Side-chain swaps in a minibinder against the Clostridium tetani head-tail adaptor protein

A phenylalanine at the end of a strongly acidic loop distinguishes this site on the head-tail adaptor protein of Clostridium tetani. A helical minibinder of 63 residues was varied against it, each swap being made in the best design so far, called the template. All structures and binding outcomes were predicted by computation, and none came from an experiment.

Target sequence: MFYKHTMSLWNKGKKYLDKIKQVHYKETELVTNFKCDIQPLTQEKALGIYGITQACSHVIYMDLVPFLIVNEQVLKRNGNTYEIVKVVEWEEEEDPDFNYKEVVINEIH

Starting binder sequence: MSEAERYRRKVIKKIRELFEKYGGLDKEDIMKKLEEKAKEEEDDNLKARLFYLGKRKIDSKFR

A model of the two together, with the target as the first chain:
């Protein structure tokens, strides 16, 4: 049985350096919690399903939403941060229950 | 056509077939049929899509 998950969406913001020259970003939260279903995705499946050769770790399934998800943003859940690799939207079905979004993401530390 | 589109079309077809056959049942019973159908799938990604979209359709019907 599936249980829905929640994630937050953040702008990465401007890069800055701290006192020891480590790179940081001024992240700002855009969406606090949106409902989704996060699932593991192997590199083999990423290539086969999405044609992706980049590193990736998961795919999320979610409803179509009024906010944008683009590569310059990051997703966060349970202390983990995910880069956005690919966004696929399905919005052409007459039945709106079959219109949704798949987002391929990569966990970073 | 991409493989992602083929996966989606396959899942939509399975959900439509599920509702053609079992649409007269109550929410819990249709959910059990969805779970049974998903267990038949060996591909975890197809299974995940089937659960996600199937649950959305069931929730929409019984809203």
């Amino acid at each position: 049985m599936f249980y829905k998950h929640t994630m937050s969406l953040w702008n990465k913001g401007k890069k800055y350096l701290d006192k020891i020259k480590q790179v940081h970003y001024k992240e700002t939260e855009l969406v606090t919690n949106f409902k989704c279903d996060i699932q593991p995705l192997t590199q083999e499946k990423a290539l086969g399903i999405y044609g992706i050769t980049q590193a990736c770790s998961h795919v999320i399934y979610m409803d179509l939403v009024p906010f944008l998800i683009v590569n310059e943003q990051v997703l966060k859940r349970n202390g983990n941060t995910y880069e956005i690799v690919k966004v696929v939207e399905w919005e052409e079905e007459e039945d709106p229950d079959f219109n949704y979004k798949e987002v391929v993401i990569n966990e970073i530390h | 056509m991409s493989e992602a589109e083929r996966y989606r079309r396959k899942v939509i077809k399975k959900i439509r077939e599920l509702f053609e056959k079992y649409g007269g049942l109550d929410k819990e019973d249709i959910m059990k049929k969805l779970e049974e159908k998903a267990k038949e799938e060996e591909d975890d990604n197809l299974k995940a899509r089937l659960f996600y979209l199937g649950k959305r359709k069931i929730d929409s019907k019984f809203r």

In the starting model, binder helix 1 ran from target I49 and Y50, past W90, to that phenylalanine, F98. Binder helix 3 lay across target Y61 and Y100 and reached the loop aspartates D63, D95 and D97.

(1) The swap R8→F, in binder helix 1, was computed to be unfavorable. The arginine had rested against target W90 and Y100, formed a salt bridge with E93 and donated a hydrogen bond to the backbone of F98. Phenylalanine kept both aromatic neighbors but made neither polar interaction. Ring packing alone apparently could not make up for the missing polar group, even with a new salt bridge between binder R16 and target E92.

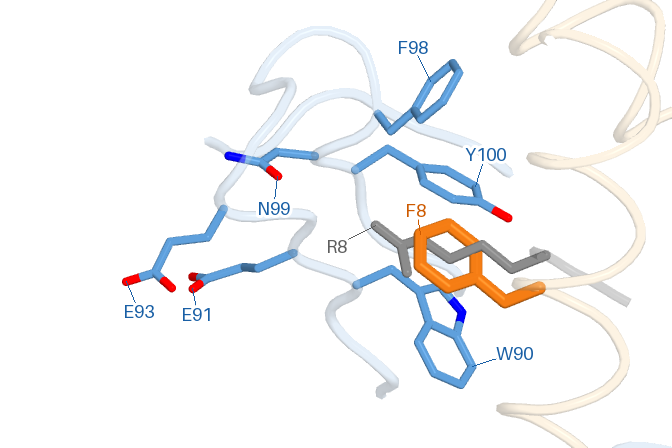
Binder R8→F beside target W90, E93, F98 and Y100, with the old side chain in gray, the new one in orange and target residues in blue. Here and below, any dashes link polar atoms that lie close in one sampled model; some don't hold up in repeat predictions, and the text doesn't count them.

(2) Near the start of binder helix 1, E3→V was predicted to be tolerated, with no clear change, and the template was kept. Glutamate and valine both lay against target G48 and I49. Neither partner is charged, so the carboxylate probably added little to this contact.

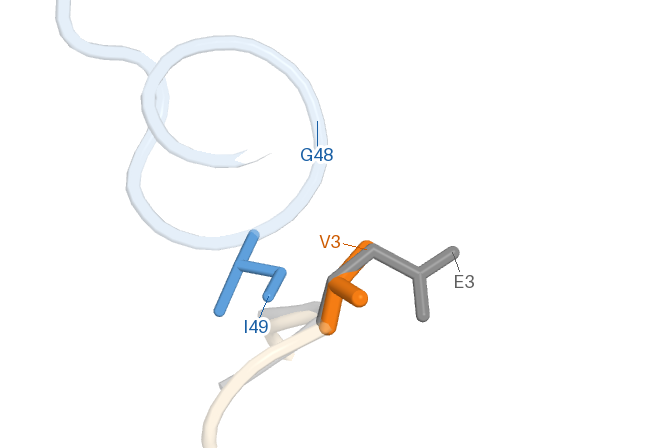
Binder E3→V beside target G48 and I49.

(3) The variant carrying E5→W in helix 1 was predicted to be damaging. Tryptophan leaned on target W90, as the glutamate had, and binder A4 gained a contact with target I49. Two adjacent indole rings can pack well, and the contacts did not explain the setback.

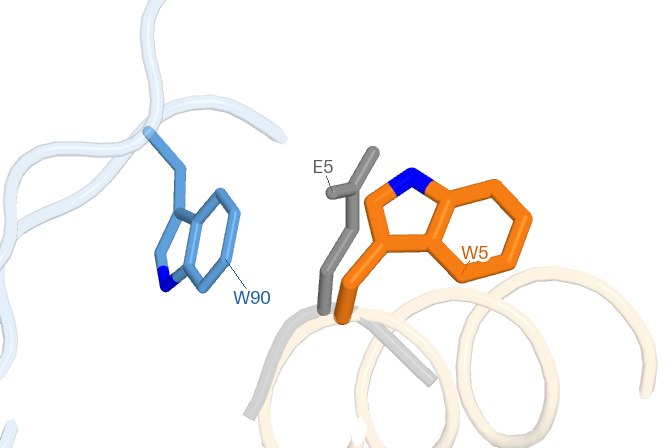
Binder E5→W next to target W90.

(4) In binder helix 3, R56→M was predicted to be severely damaging. The arginine had paired with target D63 and hydrogen-bonded to the backbone of D97 and N99. The variant could not be placed reliably on the target, so its contacts were unknown. Methionine is long and flexible but has no charge or side-chain donor, which suggested that this acidic loop region needed a positive, hydrogen-bonding partner.

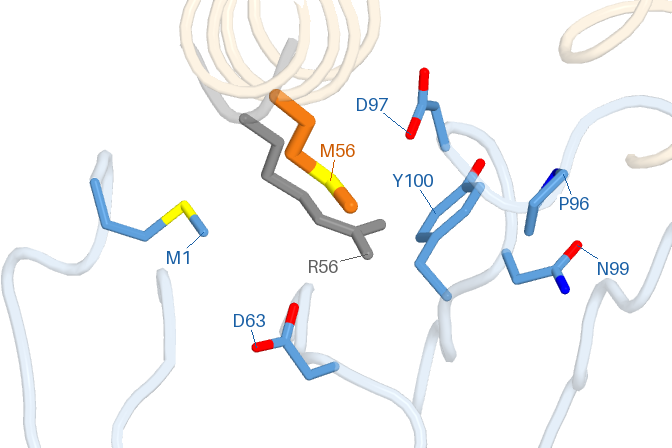
The site of binder R56→M, with target D63, D97 and N99.

(5) The neighboring swap K55→L was computed to be neutral and was not carried forward. The binder lysine had only grazed F2, near the target's N terminus, whereas leucine packed against the ring. Closer hydrophobic contact at this spot seemed to be worth little.

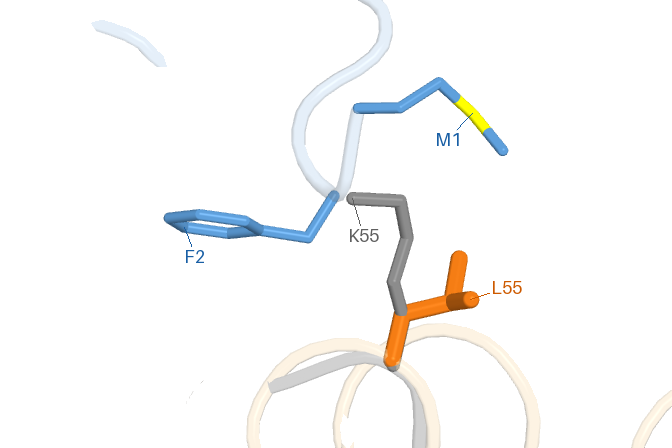
Binder K55→L near target M1 and F2.

(6) Back in helix 1, R8→Y was predicted to be advantageous, and this variant became the template. Like arginine, tyrosine lay against target W90 and Y100 and hydrogen-bonded to the F98 backbone, and it also packed against F98. The salt bridge to target E93 disappeared, while binder I12 and R16 picked up contacts with E92. In helix 3, binder Y52 lost a hydrogen bond to the backbone of target M62. Tyrosine plausibly suited the position because it offered both a ring for the aromatic cluster and a donor for the backbone, whereas phenylalanine had offered only the ring.

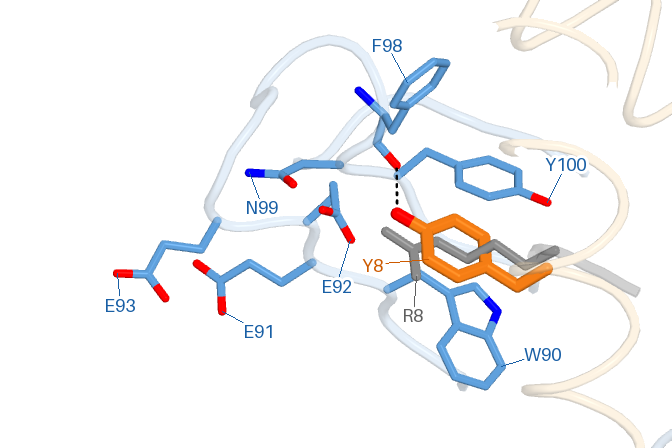
Binder R8→Y among target W90, E92, E93, F98 and Y100.

(7) On the Y8 template, R16→H, further along helix 1, was predicted to be tolerated but brought no gain, so arginine stayed. Histidine kept the contact with target F98 and gave up the salt bridge to E92. That ion pair appeared dispensable, as is common for charges on flexible loops.

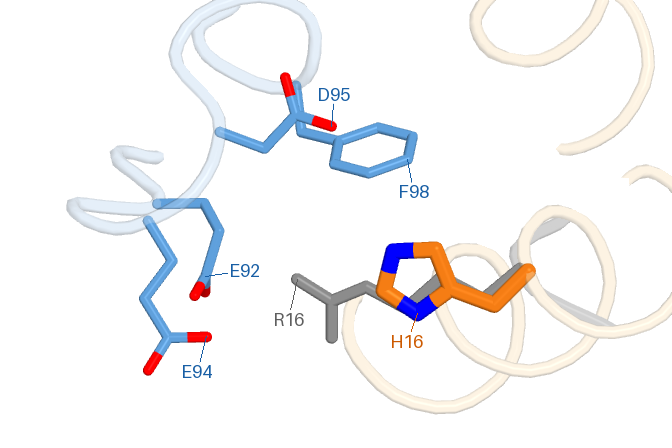
Binder R16→H near target E92, D95 and F98.

(8) The swap D43→E, in the binder loop before helix 3, was computed to be unfavorable. Both acids formed a salt bridge with target K45. Glutamate also packed against that lysine, and binder K57 gained a contact with target F98, so no lost interaction accounted for the result. The longer side chain may have been costlier to hold in place or less suited to the loop.

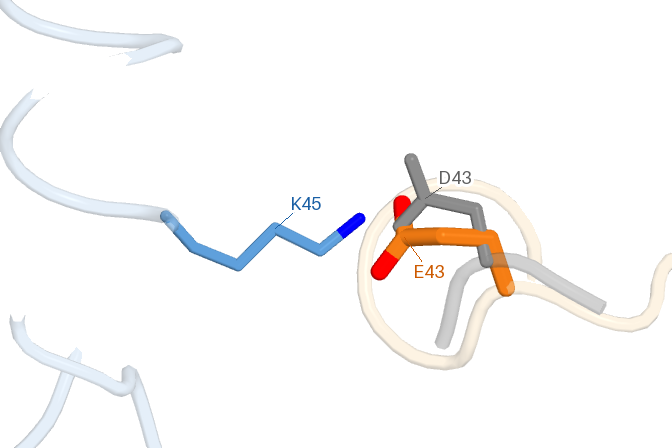
Binder D43→E facing target K45.

(9) In helix 3, R56→K was computed to be favorable and joined Y8 in the template. Lysine preserved the salt bridge to target D63 and the hydrogen bonds to the backbone of D97 and N99, while its packing shifted from D63 to D97. Together with the methionine variant, this pointed to a need for a charged donor. The compact ammonium group may have fitted among these acceptors better than the broad guanidinium, although the contacts differed little.

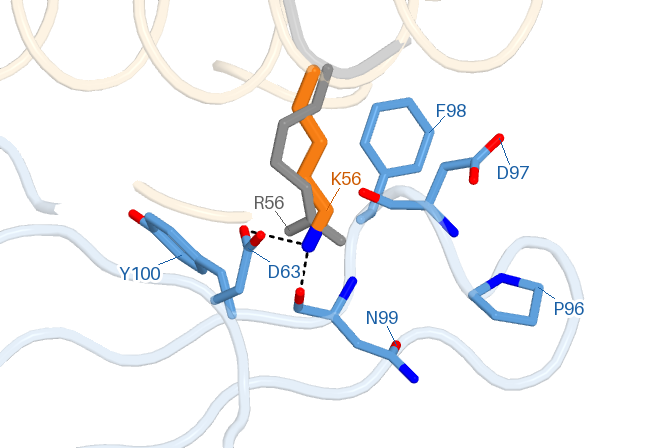
Binder R56→K among target D63, D97 and N99.

(10) The helix 1 swap A4→V was predicted to be tolerated, leaving the template with Y8 and K56 unchanged. Valine retained the main-chain hydrogen bond to target I49 and the packing against I49, Y50 and W90. Elsewhere, binder K55 reached target Y3, and binder Y8 stopped packing against F98. There seemed to be room for a slightly larger side chain, but no net reward.

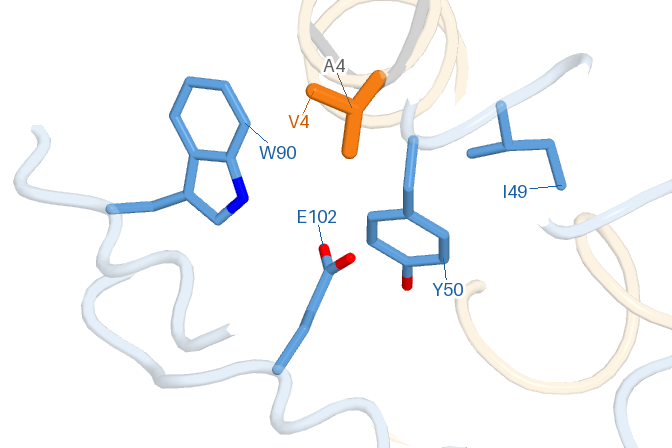
Binder A4→V beside target I49, Y50 and W90.

(11) Shortening a helix 3 side chain with R49→A was computed to be neutral, and the swap was not kept. The arginine had hydrogen-bonded to target Y50 and Y61 and formed a salt bridge with E102. Alanine retained only the packing against Y61, while binder N45 gained a backbone hydrogen bond with that residue. The arginine's network may have done little more than repay the cost of removing water from its polar groups.

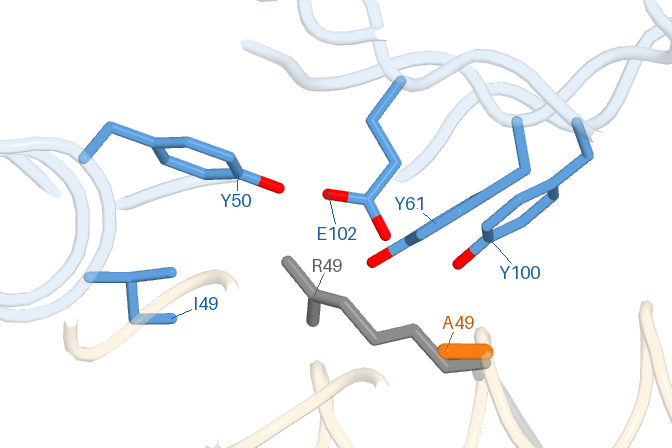
Binder R49→A with target Y50, Y61 and E102.

(12) The variant with Y8→F in helix 1 was predicted to be damaging. Phenylalanine still touched target W90, F98 and Y100, but the hydrogen bond to the F98 backbone was gone, and binder R16 also lost its contact with F98. Because the two side chains differ only by a hydroxyl, this comparison gave the most direct evidence that the hydrogen bond mattered.

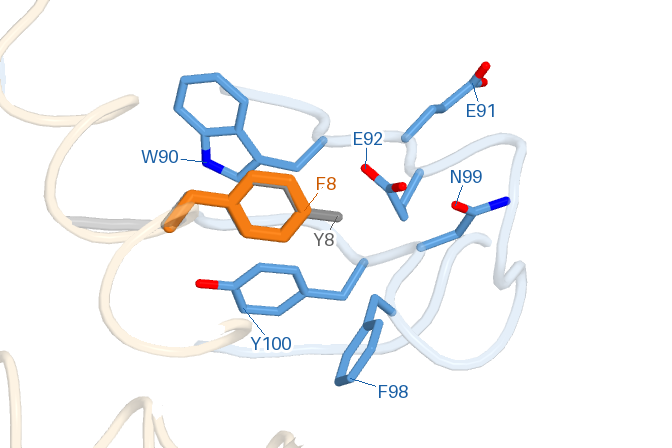
Binder Y8→F among target W90, F98 and Y100.

(13) In helix 3, K55→V was predicted to be tolerated, without displacing the template. The binder lysine by now rested against target F2, and valine did the same. As with leucine, trading the charge for a purely hydrophobic side chain made no evident difference.

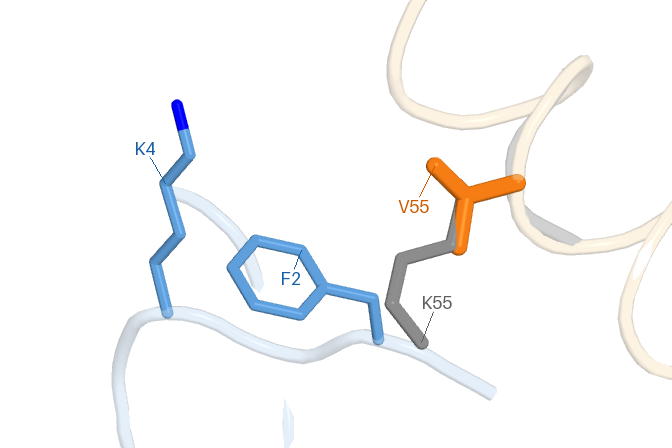
Binder K55→V near target F2 and K4.

(14) Removing a helix 3 side chain altogether, with R49→G, was computed to be neutral, and the template again stood. Glycine lost the polar links to target Y50, Y61 and E102 and only brushed Y61 and Y100. Although glycine tends to destabilize helices, the outcome matched that of alanine, supporting the inference that binder R49 contributed little overall.

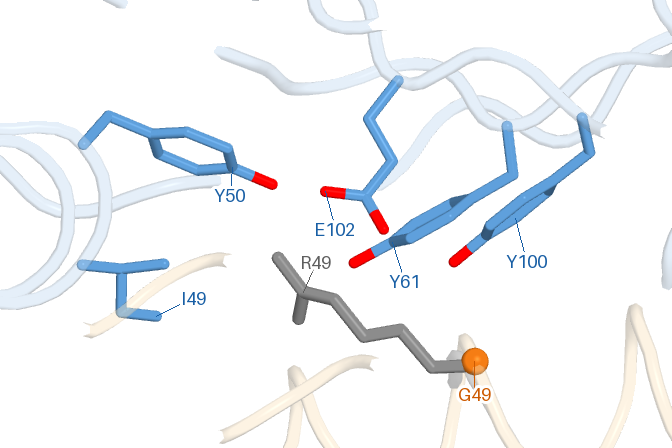
Binder R49→G with target Y50, Y61, Y100 and E102.

(15) In helix 1, Y8→I was computed to be strongly unfavorable. Isoleucine stayed against target W90 and Y100 but neither packed against F98 nor bonded to its backbone. Other contacts rearranged: target W90 met binder R9 and I12 and lost A4, while binder R9 and R49 gave up polar links to target E92 and Y61, respectively. A short, branched side chain with neither ring nor donor probably could not span the aromatic cluster.

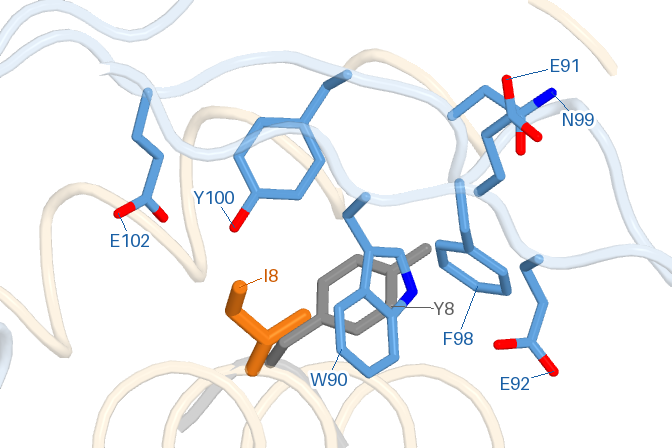
Binder Y8→I among target W90, E92, F98 and Y100.

(16) In binder helix 2, M31→W was predicted to be tolerated, with no advantage over the template. Methionine and tryptophan both lay against target F2. As with the swaps at binder position 55, changing the hydrophobic surface offered to F2 appeared to matter little.

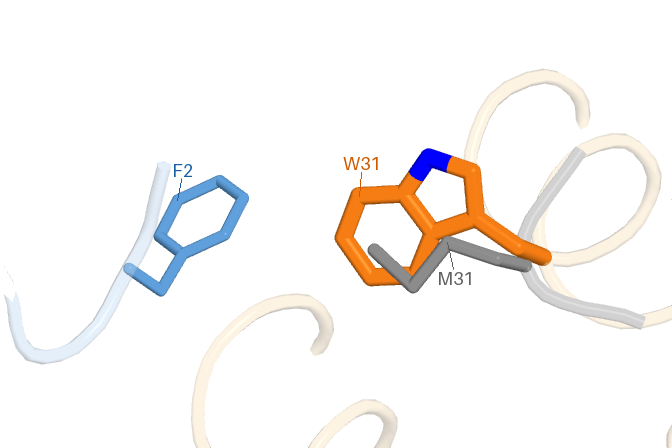
Binder M31→W next to target F2.

The best design carried two swaps, R8→Y and R56→K. It was computed to be far more favorable than the starting binder, and its interface was modelled with confidence.

Final binder sequence: MSEAERYYRKVIKKIRELFEKYGGLDKEDIMKKLEEKAKEEEDDNLKARLFYLGKKKIDSKFR

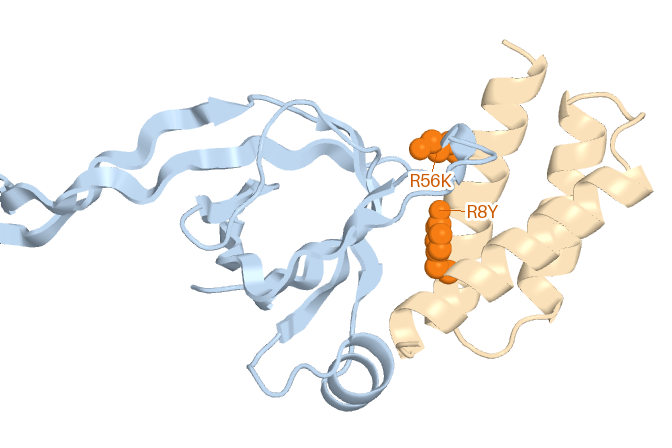
The final complex, with the target in pale blue, the binder in pale orange and the swapped side chains Y8 and K56 as orange spheres.

Overall, the predictions favored a binder that hydrogen-bonded to the target backbone from D97 to N99 through two positions. At binder position 8 they favored tyrosine, with its ring against target W90, F98 and Y100 and its hydroxyl on the F98 backbone. At binder position 56 they favored a positive donor, lysine over arginine, to pair with target D63 and reach the backbone of D97 and N99. Binder Y52, L53, K57 and S60 made further contacts around this region, but they were never varied and their importance remained untested.

The swaps to avoid, by these predictions, were those that left either position purely hydrophobic, above all isoleucine at 8 and methionine at 56, and also phenylalanine at 8. For less clear reasons, glutamate was preferred to tryptophan at binder position 5, and aspartate to glutamate at 43. Binder positions 3, 4, 16, 31, 49 and 55 accepted the swaps tried without benefit. Extra packing on target F2 and the salt bridges from binder R16 and R49 thus appeared to count for less in predicted binding than well-placed donors on the backbone around F98.